Q: What chemical problem does this site pose? The target is an F5/8 type C domain-containing protein from Bilateria, possibly just one domain of it, and the binder is a 93-residue minibinder.

Target: MGHKVDLRSALKSCTVSSVQNRDVKQFSKKHLFDNDLETCWSSDQGSPQWIQLSFKDEETFSNLVLQFQGGFVGSDCCITCGEKDVFPFYPEDNNSIQTFKLPENFRGTDFKIVFNASTDFFGRIVLYGLWLETCDNSC

Starting binder: MRKVRAEFIVDKSNPFDRNLKYNFDGFLDEQRKKGKGIMKVSFTETEDSYIYDIKFKKDSDGNSLSDKMYKLLLAYLELLRKHYPIIVTEEDN

A: The site is mostly loops, mixing aromatic rings (F72, F121, F122, Y128) with charges (E38, D44, R124) and exposed backbone around G70. Two binder helices must cover the rings while accommodating their polar neighbors. All structures and binding effects here are computed, not measured. Each variant is compared with the template, the best design so far.

Q: What does E30I+K34E do? In the first helix, binder E30 rests against target Q45, close to the like charge of D44, while binder K34 only grazes Q45.

A: Predicted binding is about unchanged, so the template stays. I30 still meets Q45, and E34 finds no lasting partner. Removing the apparent repulsion is not enough in this pairing.

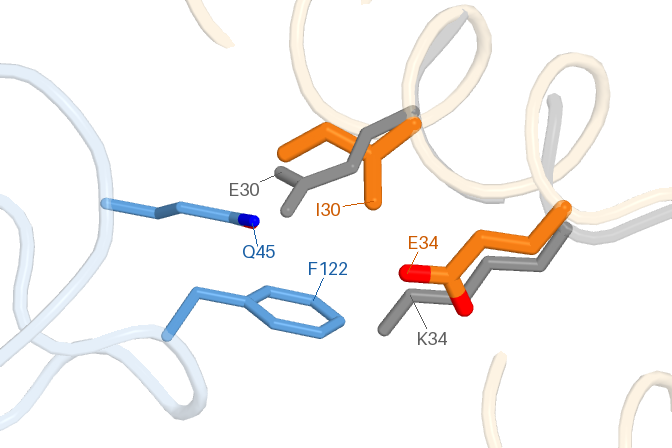
E30I+K34E near target Q45 and F122, with the old binder laid onto the new pose; old side chains are gray, new ones orange and target residues blue. Throughout, dashed lines are the polar contacts of just the one model drawn; the description keeps to bonds found in a majority of the models.

Q: And Y84W? Binder Y84, in a loop, lies against target G70 and hydrogen-bonds to its backbone and to Q69.

A: The calculation disfavors it. The variant cannot be placed reliably on the target. Tryptophan is bulkier and lacks the hydroxyl, so it probably cannot reproduce those bonds.

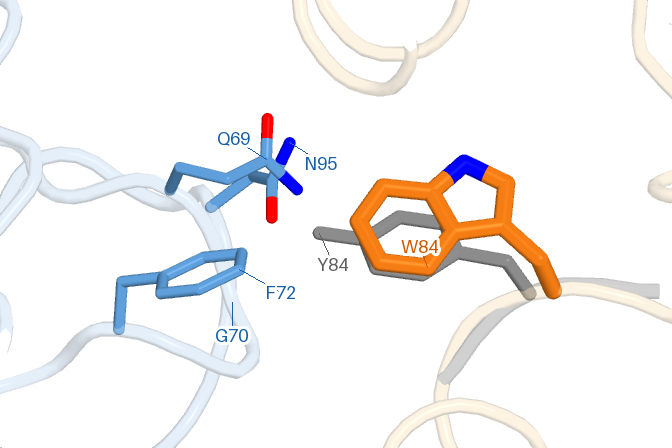
Y84W beside target Q69, G70, F72 and N95.

Q: What about L20Y+N23D? Both binder residues brush target Q69 and F72, and N23 also skirts R124 and V126.

A: The pair is predicted to diminish binding. Y20 bonds to the target's G70 backbone, while D23 bonds to Q69, touches F72 and forms a salt bridge with R124. However, binder F16 loses its backbone bond to Q69, and binder Y22 and L72 lose aromatic contacts. Those losses, or the cost of partly burying a charge, may outweigh the gains.

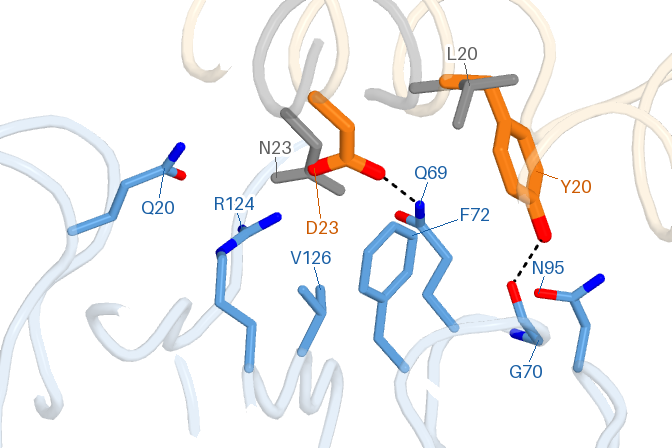
L20Y+N23D among target Q69, G70, F72 and R124.

Q: How does K34N+Y84D fare, changing the binder lysine near target Q45 and the tyrosine bonded to Q69 and G70?

A: It is computed to be unfavorable, and no dependable pose emerges. Since K34 contributes little contact, the likelier cause is that aspartate is too short to replace tyrosine, though the edits are not separated.

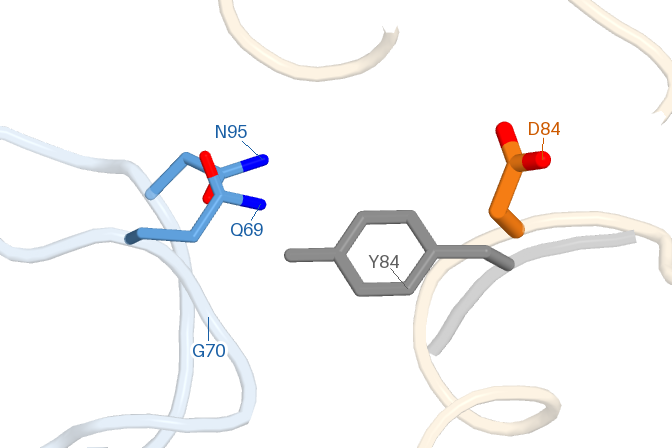
Y84D near target Q69, G70 and N95.

Q: Consider F16P+G26S. Binder F16 nestles against target Q67, N95 and Y128, with a backbone bond to Q69; binder G26 is only loosely near Q20 and N21.

A: This variant is disfavored by the calculation, and its position on the target is uncertain. Proline removes both the ring and the backbone NH, a plausible cause, although serine could also crowd the target.

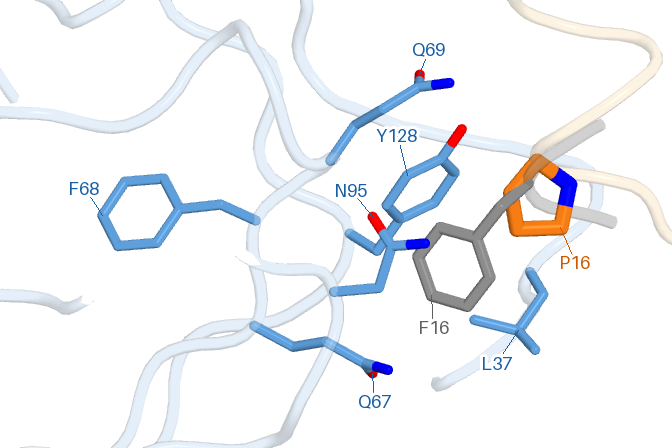
F16P near target L37, Q67, Q69, N95 and Y128.

Q: What happens with F16W+Y76H? Besides that same phenylalanine, it changes binder Y76 in the second helix, which touches target F122 and hydrogen-bonds to R124.

A: It is predicted to diminish binding sharply. With no trustworthy pose, the cause stays open: tryptophan may be too large for its niche, or histidine too polar beside F122.

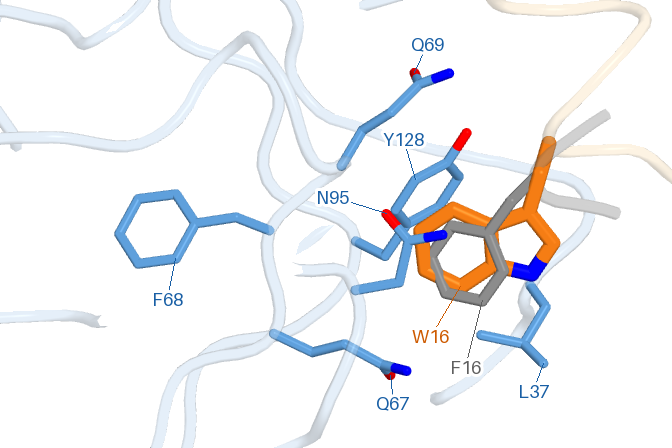
F16W near target L37, Q67, Q69, N95 and Y128.

Q: And N23L+E30R? Binder N23 sits loosely by target Q69, F72 and V126, while binder E30 lies by Q45 and D44.

A: The calculation favors this pair, and it becomes the template. L23 settles against Q69, F72 and V126, with a backbone-mediated bond to R124. R30 keeps the Q45 contact and forms a salt bridge with D44. Filling a partly greasy hollow and turning repulsion into attraction could both contribute.

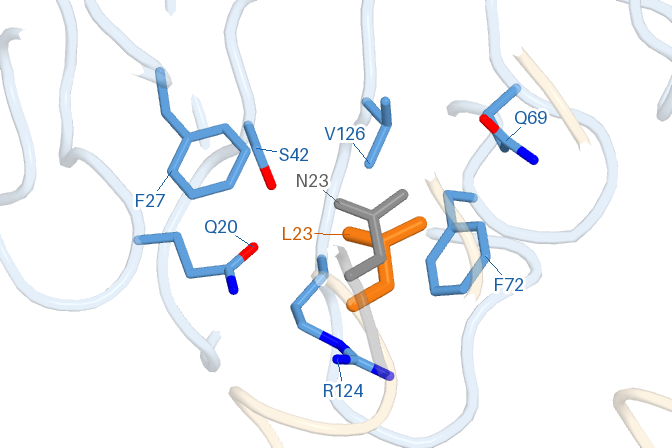
N23L among target Q69, F72, R124 and V126.

Q: What does L23G do to that leucine's seat against target Q69, F72 and V126?

A: The edit is computed to be unfavorable. Glycine retains only a faint contact with target R124, and binder N19 loses a bond to Q69. This single edit suggests that the leucine matters, through filling the hollow and perhaps steadying the helix.

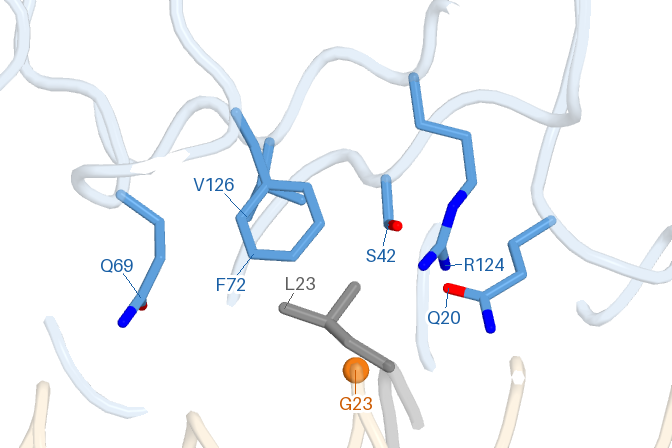
L23G near target Q69, F72, R124 and V126.

Q: How about R18M+L23K? Binder R18 forms a salt bridge with target E38, and binder L23 occupies the hollow.

A: The calculation strongly disfavors it, and yields no credible arrangement of the complex. Methionine cannot keep the salt bridge, and lysine would bring positive charge into greasy surroundings near target R124. Either could be responsible.

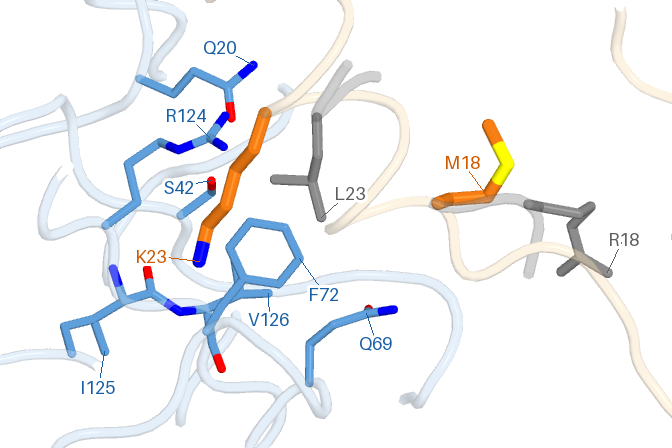
R18M+L23K laid onto the template's pose, with target Q69, F72, R124 and V126 shown.

Q: What about R30D? Binder R30 pairs with target D44 and leans on Q45.

A: Reversing the charge is predicted to boost binding, and D30 enters the template. It forms a salt bridge with target R124 instead, while binder Y76 gains a bond to D120 and contact with F121. With both charges nearby, reach probably matters: short aspartate engages R124, whereas the original glutamate lay near D44.

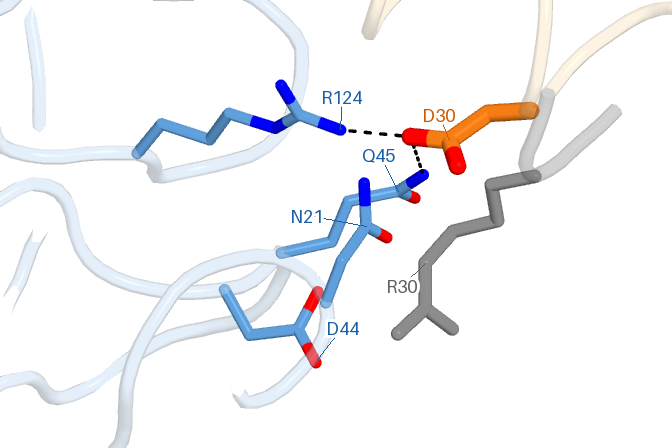
R30D among target N21, D44, Q45 and R124.

Q: And Y76L? Binder Y76 now bonds to target D120 and touches F121 and F122.

A: The calculation is essentially neutral, so tyrosine stays. Leucine keeps only the F122 contact, while binder F27 gains contact with target R124. Nonpolar cover for F122 may be this position's main job.

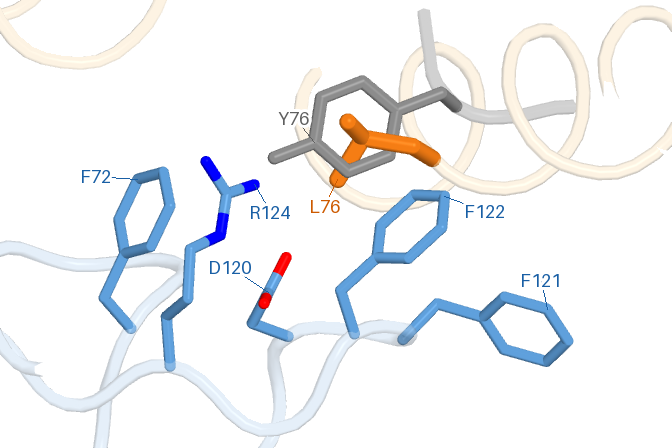
Y76L near target D120, F121, F122 and R124.

Q: What comes of L79Q+P85K? Binder L79 rests on target F121, and binder P85, in a loop, has no persistent contact.

A: The pair is computed to be favorable, and both edits are carried forward. Q79 keeps the F121 contact, adds D120 and hydrogen-bonds to the F121 backbone. K85 remains unengaged. Glutamine's polar tip is the visible explanation, but an indirect effect of replacing proline cannot be excluded.

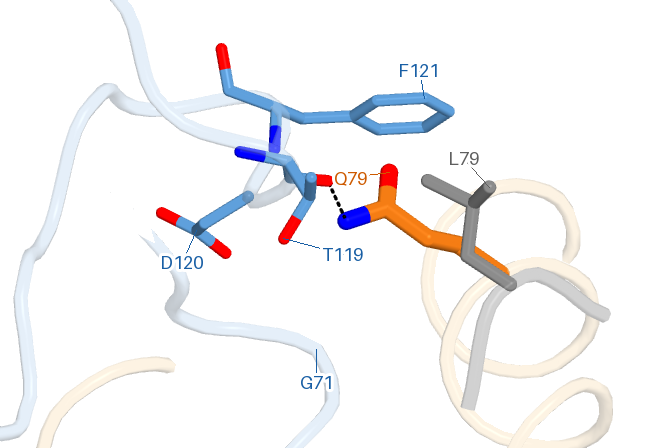
L79Q beside target G71, T119, D120 and F121.

Q: How does Q79H compare, given that glutamine's hold on target D120 and F121?

A: Predicted binding hardly moves, and the template keeps glutamine. Histidine touches target G71 and F121 and bonds to the backbones of G71 and T119. Either side chain seems able to cover the ring while satisfying loop backbone.

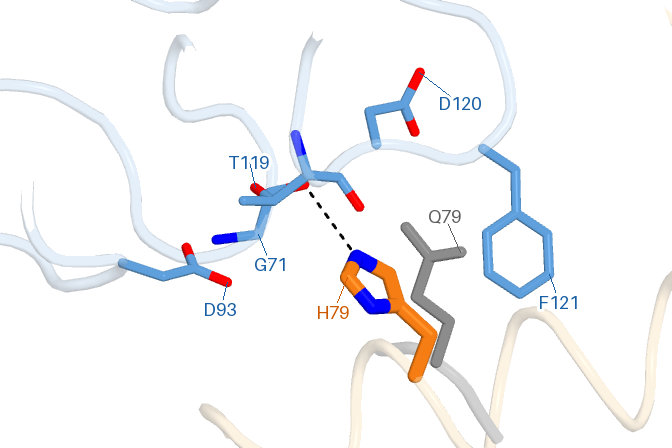
Q79H beside target G71, T119, D120 and F121.

Q: What about Y22P+F27Q? Binder Y22 now only skims target Q20, Q26 and F27, while the binder's own F27 lies against target F122.

A: Together they are predicted to boost binding, giving a new template. Q27 keeps the F122 contact and adds hydrogen bonds to target Q45 and R124; P22 remains peripheral. Binder L23 gains contact with target F27, binder D30 bonds to N21, and binder Q31 reaches F122, although binder F16 and L72 each lose some contact. The polar network probably helps, but proline may also reshape the helix.

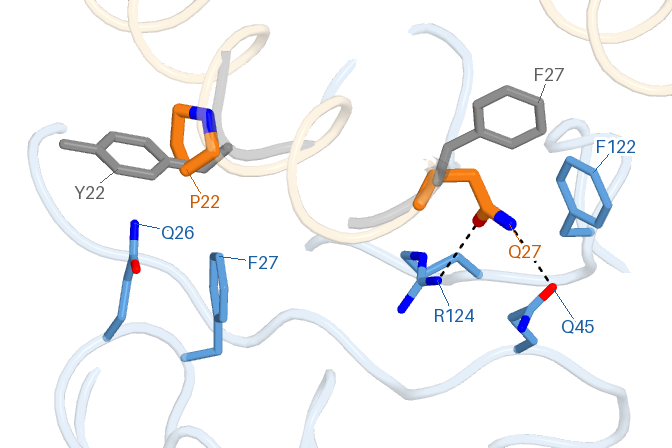
Y22P+F27Q near target Q26, F27, Q45, F122 and R124.

Q: And Q27Y+D30E? Both binder residues bond to target Q45 and R124; Q27 also touches F122, and D30 bonds to N21.

A: This combination is disfavored by the calculation. Y27 keeps only the F122 contact, and E30 loses the salt bridge, lying against Q45 near the like-charged D44. Dismantling the polar network is the likely cost, though neither edit is isolated.

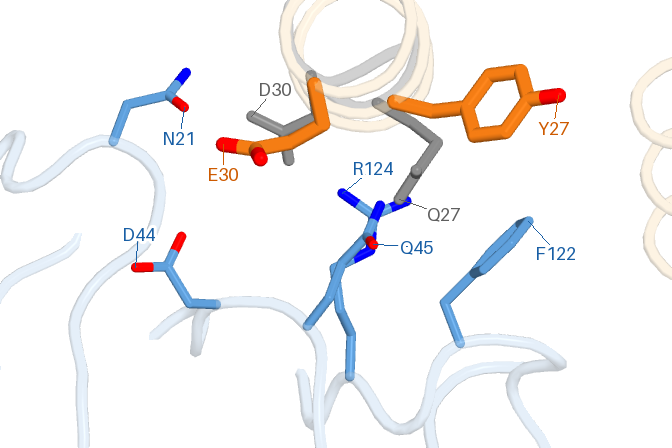
Q27Y+D30E near target N21, D44, Q45, F122 and R124.

Q: What does N19T change? Binder N19 touches and hydrogen-bonds to target Y128.

A: It leaves computed binding roughly level, so asparagine stays. Threonine preserves both interactions, suggesting that either small polar residue can serve.

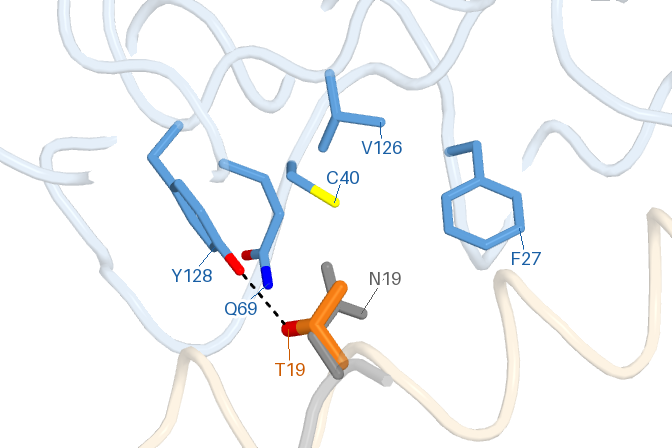
N19T near target C40, Q69, V126 and Y128.

Q: Which design is best overall?

A: The template carrying Y22P+N23L+F27Q+E30D+L79Q+P85K. It is predicted to bind far better than the start, and its interface is modeled with confidence.

Final binder: MRKVRAEFIVDKSNPFDRNLKPLFDGQLDDQRKKGKGIMKVSFTETEDSYIYDIKFKKDSDGNSLSDKMYKLLLAYLEQLRKHYKIIVTEEDN

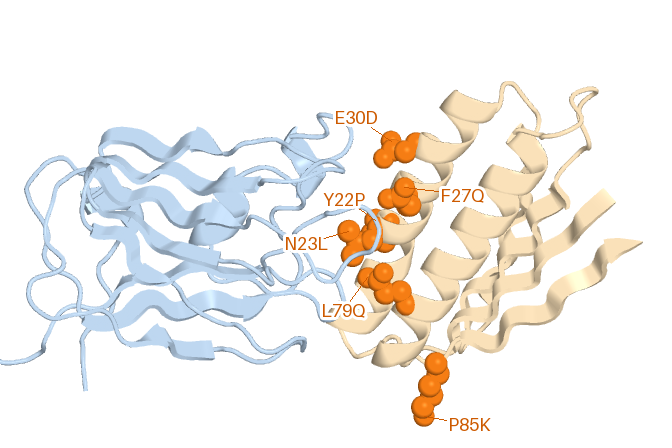
The final complex, with the target pale blue, the binder pale orange and side chains that differ from the start as orange spheres.

Q: What does this target want from a binder?

A: The predictions favor nonpolar contact framed by well-placed polar groups. On the binder's first helix, that means F16 against target N95 and Y128, R18 paired with E38, a small hydrogen-bonding residue at 19, and leucine at 23 against F72 and V126. Binder Q27 and D30 together engage target Q45 and R124.

On the second helix, they favor tyrosine or leucine at 76 against target F122, and glutamine or histidine at 79 to cover F121 and bond to loop backbone. Binder L80 on target F72 and H83 on D93 persist but are untested, and the adjoining Y84 bonds to target Q69 and G70.

They argue against tryptophan at binder position 84 and glycine at 23. From paired edits, with less certainty, they also discourage replacing F16 or R18, putting charge at 23 or aspartate at 84, and enlarging 27 and 30 together.